# Tuning a minibinder against a LytTr domain

The target is a LytTr DNA-binding domain protein from Limosilactobacillus.

Target sequence: MKVKFQKADLGPDEITVVVESATKTARVDRLLSYLKSFEGQSTTNIPVKTPDRFMIIKTGDLVMVEVNQNELSFYTSDQVVKSVGKLKDVRTRLSAPNFIQVSRFAIINMDYLQAIENGFSGTLVAKLELGVRTTVSRRYVSVIKQYLGL

Starting binder sequence: MDKNEKKYKIYVYDDGVYGNVGKIPYIDSLEEIAKYASKVFNDQDLFDNPEVEFEKEEDPLPIFAVLDKNGEVIAEAYVALEGEYTPQ

Folding the sequences together gives this model.
Amino acid sequence: MKVKFQKADLGPDEITVVVESATKTARVDRLLSYLKSFEGQSTTNIPVKTPDRFMIIKTGDLVMVEVNQNELSFYTSDQVVKSVGKLKDVRTRLSAPNFIQVSRFAIINMDYLQAIENGFSGTLVAKLELGVRTTVSRRYVSVIKQYLGL
Amino acid sequence: MDKNEKKYKIYVYDDGVYGNVGKIPYIDSLEEIAKYASKVFNDQDLFDNPEVEFEKEEDPLPIFAVLDKNGEVIAEAYVALEGEYTPQ
Repeated sequence: MKVKFQKADLGPDEITVVVESATKTARVDRLLSYLKSFEGQSTTNIPVKTPDRFMIIKTGDLVMVEVNQNELSFYTSDQVVKSVGKLKDVRTRLSAPNFIQVSRFAIINMDYLQAIENGFSGTLVAKLELGVRTTVSRRYVSVIKQYLGL
Repeated sequence: MDKNEKKYKIYVYDDGVYGNVGKIPYIDSLEEIAKYASKVFNDQDLFDNPEVEFEKEEDPLPIFAVLDKNGEVIAEAYVALEGEYTPQ
């Protein structure tokens, strides 16, 4: 296998990978899977300190994070993990573009969004998978609409 | 008994969303409530250097203003006895 770097006129953090092969074999498929895992590794796991352990949360399983007082609630596909902390610190660790802050109290994973409904006074209600829901505050409505191409 | 019985819960209303910010001890002075709430808001770090001031009497709860560093009102706060009222 030959690997080379080529300078290209791309965005500052943009990388293009081209895999050239005579046919798309199982070996090529494994390489493509490794490249996806490499991309995911930069964004895929966050450690969350609980009273008695660190929980490792895969960001692909993370539906929503919300804060109530000093308590963060990480809504995952199979459980809710609670931790003492601040939402702003979580926001810096959830850099992937599918994580959108929807209020001062909540960050949602847009990949789990099922529906948007009108809320009170110009807000929206975001309905997520697994029965999770939250209110989108007025200042974040345009961000959500832009993400959805509305 | 008294030291464990009464606390206020602090709520903020920010662009159509209520959030629970924290708790303070029971205090019979709206001005002192505002001073304590300011400390709680600064510990939560939800706003940049906020100050809380009593704004006005209103039913069912008095309204407090959340001010930014320039003295501009950026949100409203509500203080309710724990277990009695939750803003909707």

All structures and binding effects here are computed predictions, not laboratory measurements.

## Mutant 1: N20D and Q44L

Q: Binder N20 hydrogen-bonds to target N68 and pairs backbones with Q69, which binder Q44 also touches. Does the N20D/Q44L mutant hold on more tightly?

A: Seemingly yes; predicted binding improves, making this the running best. D20 keeps the backbone pairing and switches its other hydrogen bond to target Q69, while L44 rests against target N70. Elsewhere, binder D14 and D15 gain contacts, and D45 loses its salt bridge to target K86. Neither mutation can be credited alone.

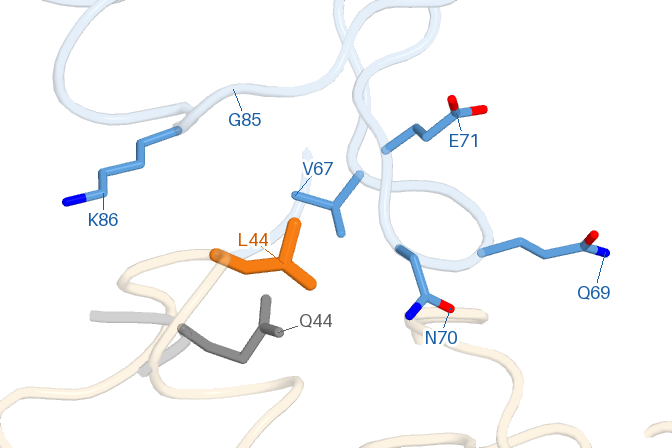
Q44L near target Q69 and N70, with the old side chain gray, the new one orange and target residues blue. The close-ups each come from a single predicted structure, whose polar contacts are dashed; only those that persist from model to model count as bonds in the text.

## Mutant 2: D14Q and G22L

Q: Binder D14 forms salt bridges with target R104 and R139, while binder G22 grazes Q69 and N70. Do D14Q and G22L hurt binding?

A: Yes, predicted binding suffers badly, and no reliable complex emerges. Glutamine cannot offset the arginines' charge, and leucine may crowd the binder's second strand.

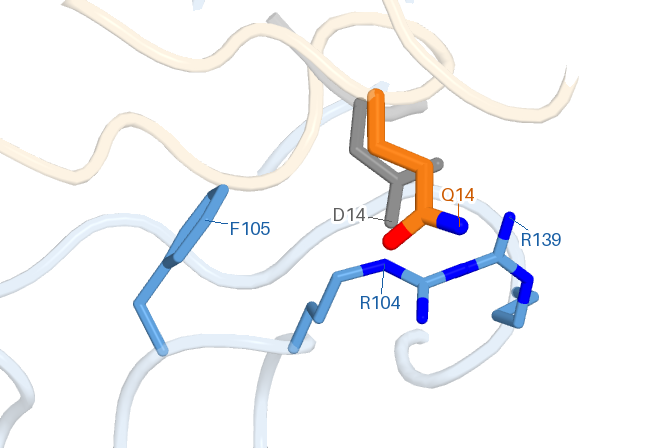
D14Q overlaid on the earlier pose, beside target R104, F105 and R139.

## Mutant 3: K9L and V21H

Q: Binder K9 brushes target Q69. Binder V21 sits against target V67 and F105 and pairs backbones with N70. Do K9L and V21H favor binding or disfavor it?

A: They strongly disfavor it in the prediction, leaving the binder's placement uncertain. A larger, polar histidine probably suits that greasy patch poorly, though K9L may contribute.

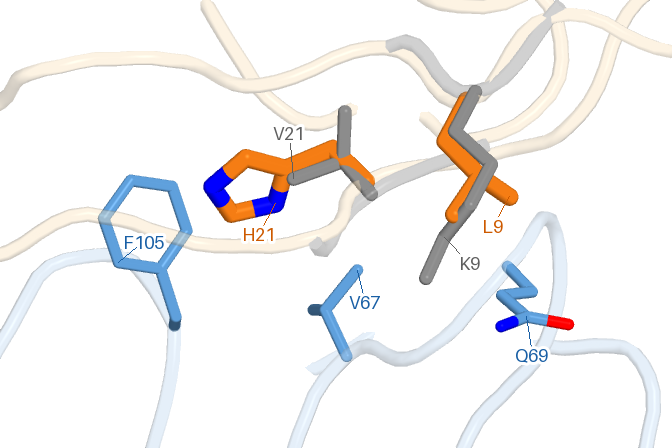
V21H and K9L overlaid on the earlier pose, near target V67, Q69 and F105.

## Mutant 4: D14P and L44I

Q: Binder D14 pairs with target R104 and R139, and binder L44, in the first helix, touches N70. Would D14P with L44I improve on the running best?

A: No, it is a large predicted setback, with no dependable docking. Proline removes the charge and may distort the first strand, while isoleucine suits helices less well than leucine.

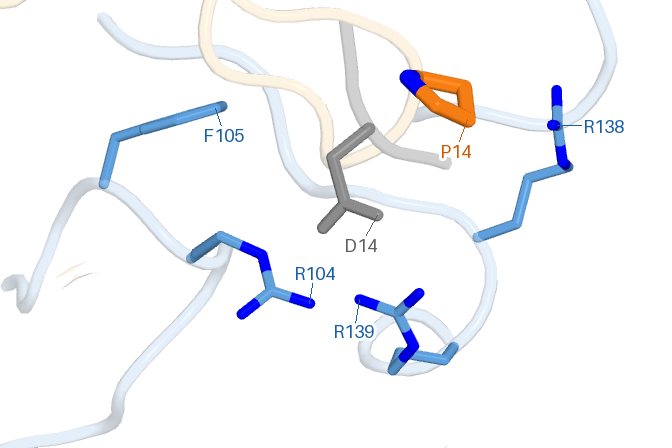
D14P overlaid on the earlier pose, near target R104, F105 and R139.

## Mutant 5: V17S and V40N

Q: Binder V17 lies against target S103, F105, T135 and S137, while binder V40 skims N70. Is binding enhanced by V17S with V40N?

A: No, predicted binding is greatly diminished, and the contacts cannot be trusted. Both mutations make a nonpolar side chain polar, which could weaken the interface or the binder's own packing.

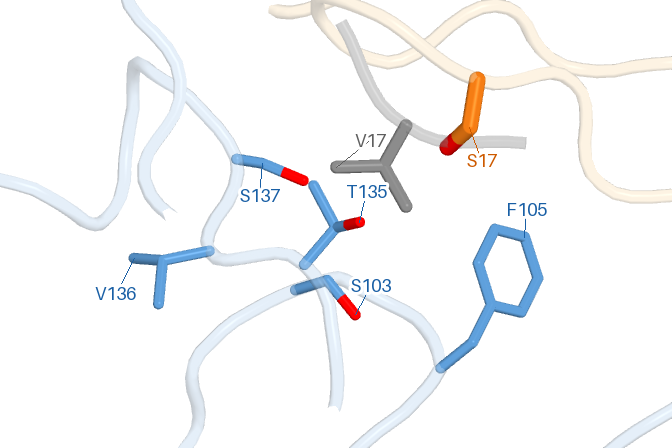
V17S among target S103, F105, T135 and S137.

## Mutant 6: G19L

Q: Binder G19, in the second strand, only just reaches target F105. If G19L were made, would binding suffer?

A: Yes, severely, according to the prediction, which finds no convincing fit. Glycine's sparse contact need not mean spare room, and leucine may collide with the target's aromatic ring.

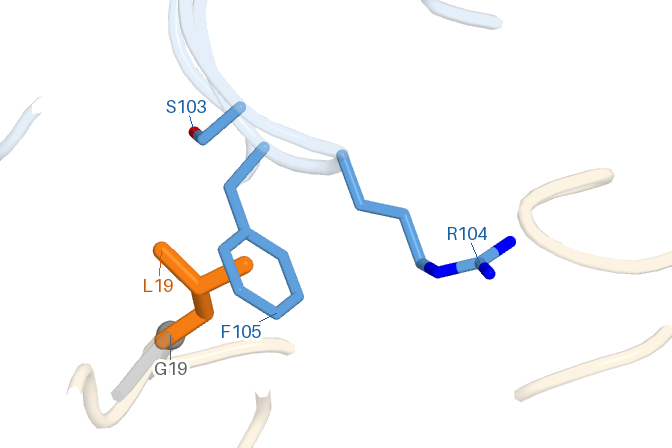
G19L overlaid on the earlier pose, beside target S103, R104 and F105.

## Mutant 7: D15Q

Q: Binder loop residue D15 forms salt bridges with target R138 and R139 and hydrogen-bonds to their backbone. Does the D15Q mutant grip more tightly?

A: Seemingly not; its predicted grip loosens sharply, and its position becomes unclear. A short, negative side chain probably serves both the arginines and their backbone in a way that longer, neutral glutamine cannot.

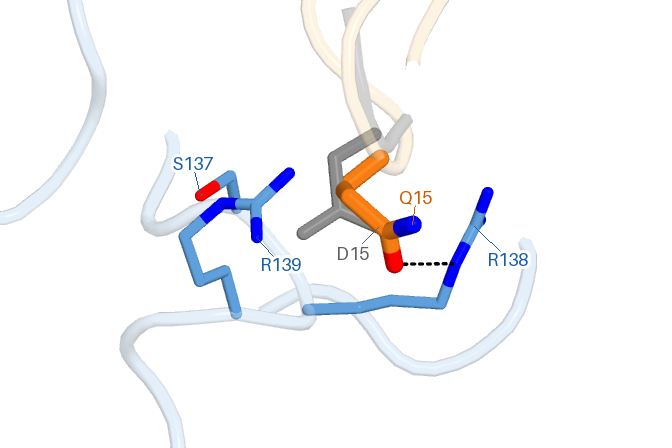
D15Q beside target S137, R138 and R139.

## Mutant 8: V17A

Q: Binder V17 contacts target S103, F105, T135 and S137 from the second strand. Does trimming it with V17A hurt binding?

A: No, it is actually predicted to help, and V17A joins the running best. A17 still touches target F105 and T135 but gives up S103 and S137. Those losses do not explain the gain, though a smaller nonpolar group may let the strand settle more comfortably.

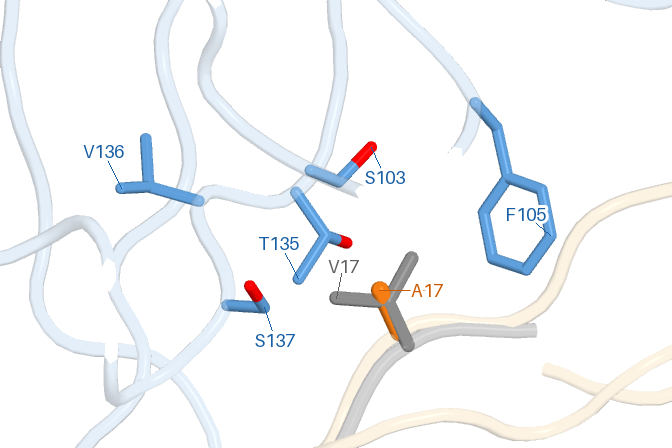
V17A among target S103, F105, T135 and S137.

## Mutant 9: V21T

Q: Binder V21 nestles against target V67 and F105. Does V21T favor binding or disfavor it?

A: It heavily disfavors modelled binding, and no clear arrangement survives. Threonine has nearly valine's shape but replaces a methyl with a hydroxyl. Together with the earlier histidine, this suggests that the patch tolerates polarity poorly.

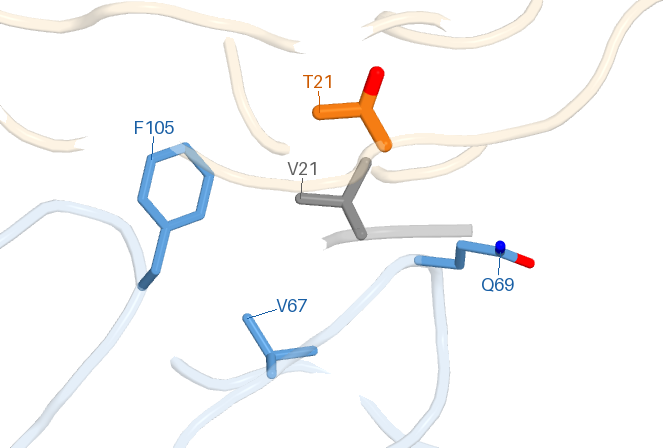
V21T near target V67, Q69 and F105.

## Mutant 10: D15Q and G19A

Q: Binder D15 engages target R138 and R139, and binder G19 grazes F105. Would swapping the running best for the D15Q/G19A mutant be an improvement?

A: No, it is a predicted setback. Q15 keeps the backbone pairing with target R138 but loses the salt bridges and the other hydrogen bonds. A19 now presses on target F105, while binder V21 loses contact with V67 and F105, perhaps because the strand shifts. The drop is milder than for D15Q alone, but V17A is also present now, so G19A cannot be credited.

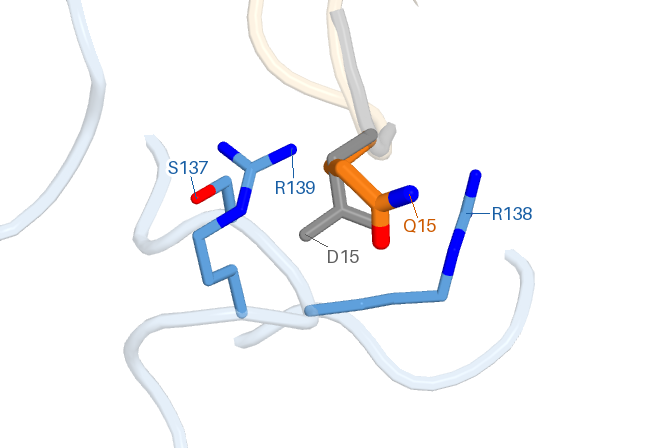
D15Q with target S137, R138 and R139.

## Mutant 11: D20K

Q: Binder D20 hydrogen-bonds to target Q69 through both backbone and side chain. Is binding enhanced by D20K?

A: No, computed binding is much diminished, with no trustworthy complex. Lysine may be too long to preserve the side-chain bond, and it brings positive charge toward an already basic surface.

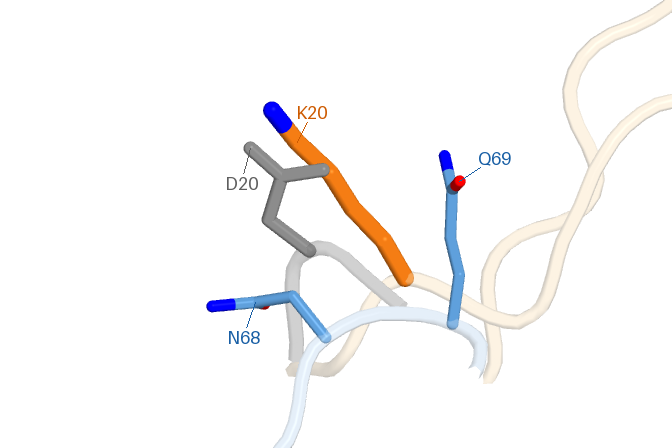
D20K beside target N68 and Q69.

## Mutant 12: D45Q

Q: Binder loop residue D45 touches target K86 and forms a salt bridge with K88. Would binding suffer under D45Q?

A: Yes, it is expected to suffer greatly, and the binder cannot be placed reliably. Glutamine is polar but neutral, so lost attraction to the lysines is the likely cause.

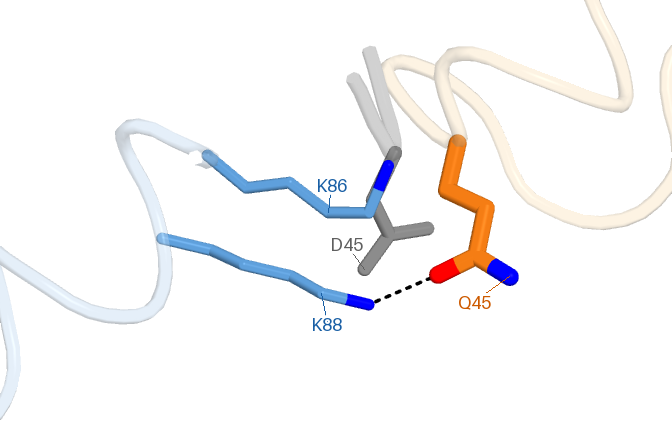
D45Q beside target K86 and K88.

## Mutant 13: D14W and D45W

Q: Binder D14 pairs with target R104 and R139, and binder D45 with K88. Does the D14W/D45W mutant hold on more tightly?

A: Seemingly not; its modelled hold is far weaker, with no settled orientation. Tryptophan can stack against positive side chains, but here that apparently cannot make up for the lost charges and added bulk.

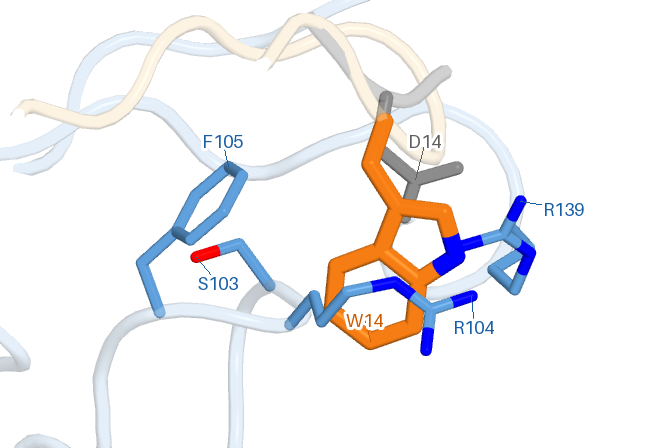
D14W overlaid on the earlier pose, near target R104, F105 and R139.

## Mutant 14: G16E and D20Y

Q: Binder G16 lightly touches target T123, T135 and R138, while binder D20 bonds to Q69. Do G16E and D20Y hurt binding?

A: Yes, predicted binding falls steeply, leaving the interface unresolved. The loop may need glycine's flexibility, and bulky tyrosine is unlikely to reproduce aspartate's hydrogen bond. Either could be responsible.

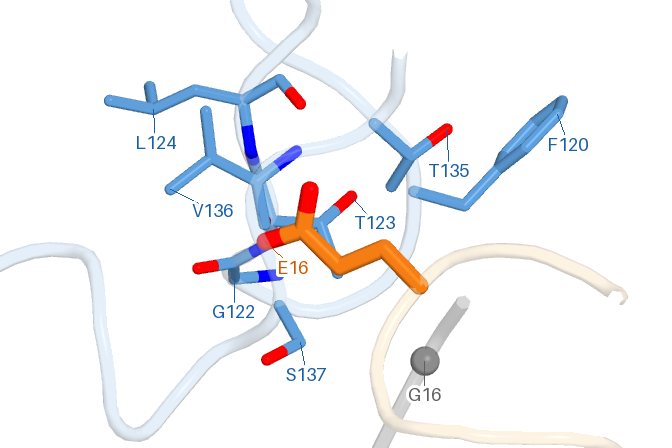
G16E overlaid on the earlier pose, near target T123, T135 and S137.

## Mutant 15: D20E and D43N

Q: Binder D20 bonds to target Q69, and binder D43 brushes K86 from the first helix. Do D20E and D43N favor binding or disfavor it?

A: They strongly disfavor predicted binding, and no credible docking remains. Glutamate keeps the charge but may overshoot its partner, while asparagine removes a negative charge near the target's lysines.

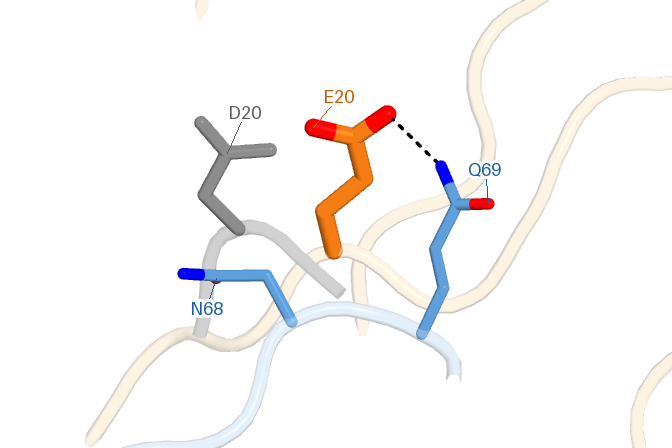
D20E beside target N68 and Q69.

## Mutant 16: D45Y

Q: Binder D45 lies against target K86 and pairs with K88. Would D45Y improve on the running best?

A: No, it is a major predicted setback, without a well-defined complex. Like glutamine and tryptophan, tyrosine is uncharged, which strengthens the case for an acid here.

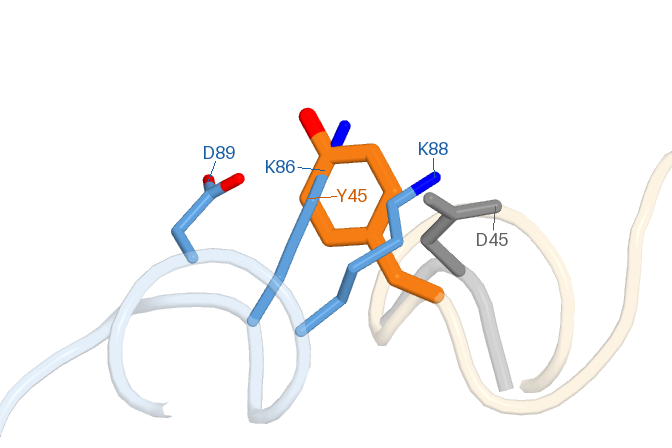
D45Y overlaid on the earlier pose, near target K86, K88 and D89.

## Mutant 17: K9L and K23Y

Q: Binder K9 skims target Q69, while binder K23 hydrogen-bonds to Q69 and makes a backbone hydrogen bond to N70. Is binding enhanced by K9L with K23Y?

A: No, it is predicted to diminish. L9 stays peripheral, and Y23 leans on both target residues, keeping the N70 bond but losing the one to Q69. Binder L46 also loses contact with target F105. These losses may explain the decline, though neither mutation is isolated.

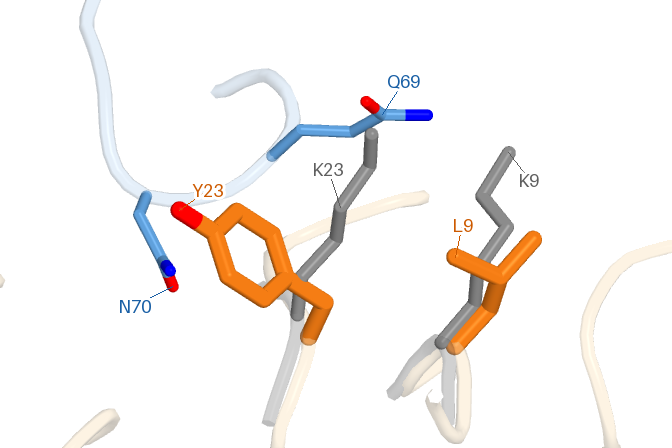
K23Y and K9L near target Q69 and N70.

## Mutant 18: V40I and F41L

Q: In the binder's first helix, V40 grazes target N70 and F41 makes no lasting target contact. If V40I and F41L were made, would binding suffer?

A: No, predicted binding actually improves, and both join the running best. Neither residue gains target contacts, but binder D45 recovers its salt bridge to target K86, and binder L46 reaches V67. Repacking of the helix may position the following loop better.

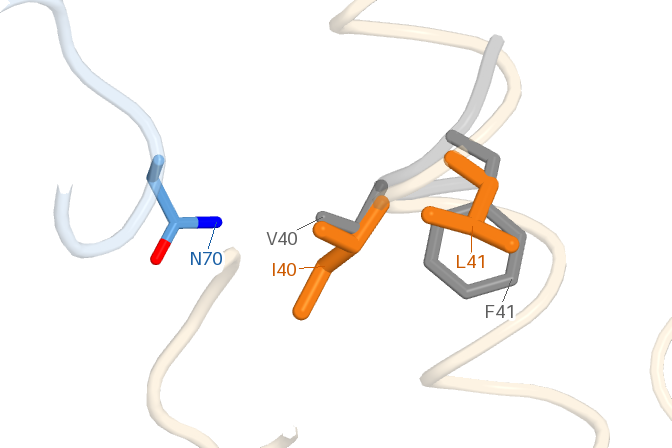
V40I and F41L with target N70.

## What this target wants from a binder

The overall best is mutant 18, which carries V17A, N20D, V40I, F41L and Q44L. It is predicted to bind far better than the start, with a confidently modelled interface.

Final binder sequence: MDKNEKKYKIYVYDDGAYGDVGKIPYIDSLEEIAKYASKILNDLDLFDNPEVEFEKEEDPLPIFAVLDKNGEVIAEAYVALEGEYTPQ

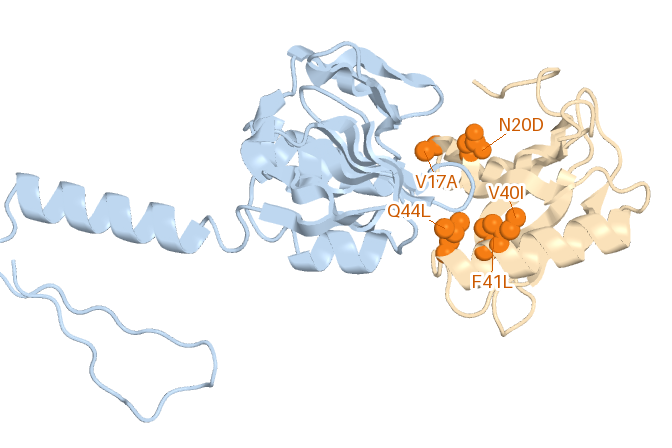
The final complex, with the target pale blue, the binder pale orange and side chains that differ from the start as orange spheres.

The predictions favor acids facing the target's basic patches: binder D14 and D15 at target R104, R138 and R139, and binder D45 at target K86 and K88. Single mutations support this at positions 15 and 45, whereas D14 changes only alongside other residues.

They also favor nonpolar cover for target F105 and V67, supplied collectively by binder V12, A17, V21, L44 and L46. Size seems to matter, since alanine beats valine at binder position 17 and glycine beats leucine at 19. Along target Q69 and N70, binder D20, V21 and K23 provide hydrogen bonds, with a short aspartate apparently suiting position 20. Conservative nonpolar changes behind the interface, as at binder positions 40 and 41 together, can help too.

The predictions argue against neutralizing the binder's interface aspartates, putting a polar group at position 21, or placing large side chains at positions 19 and 20.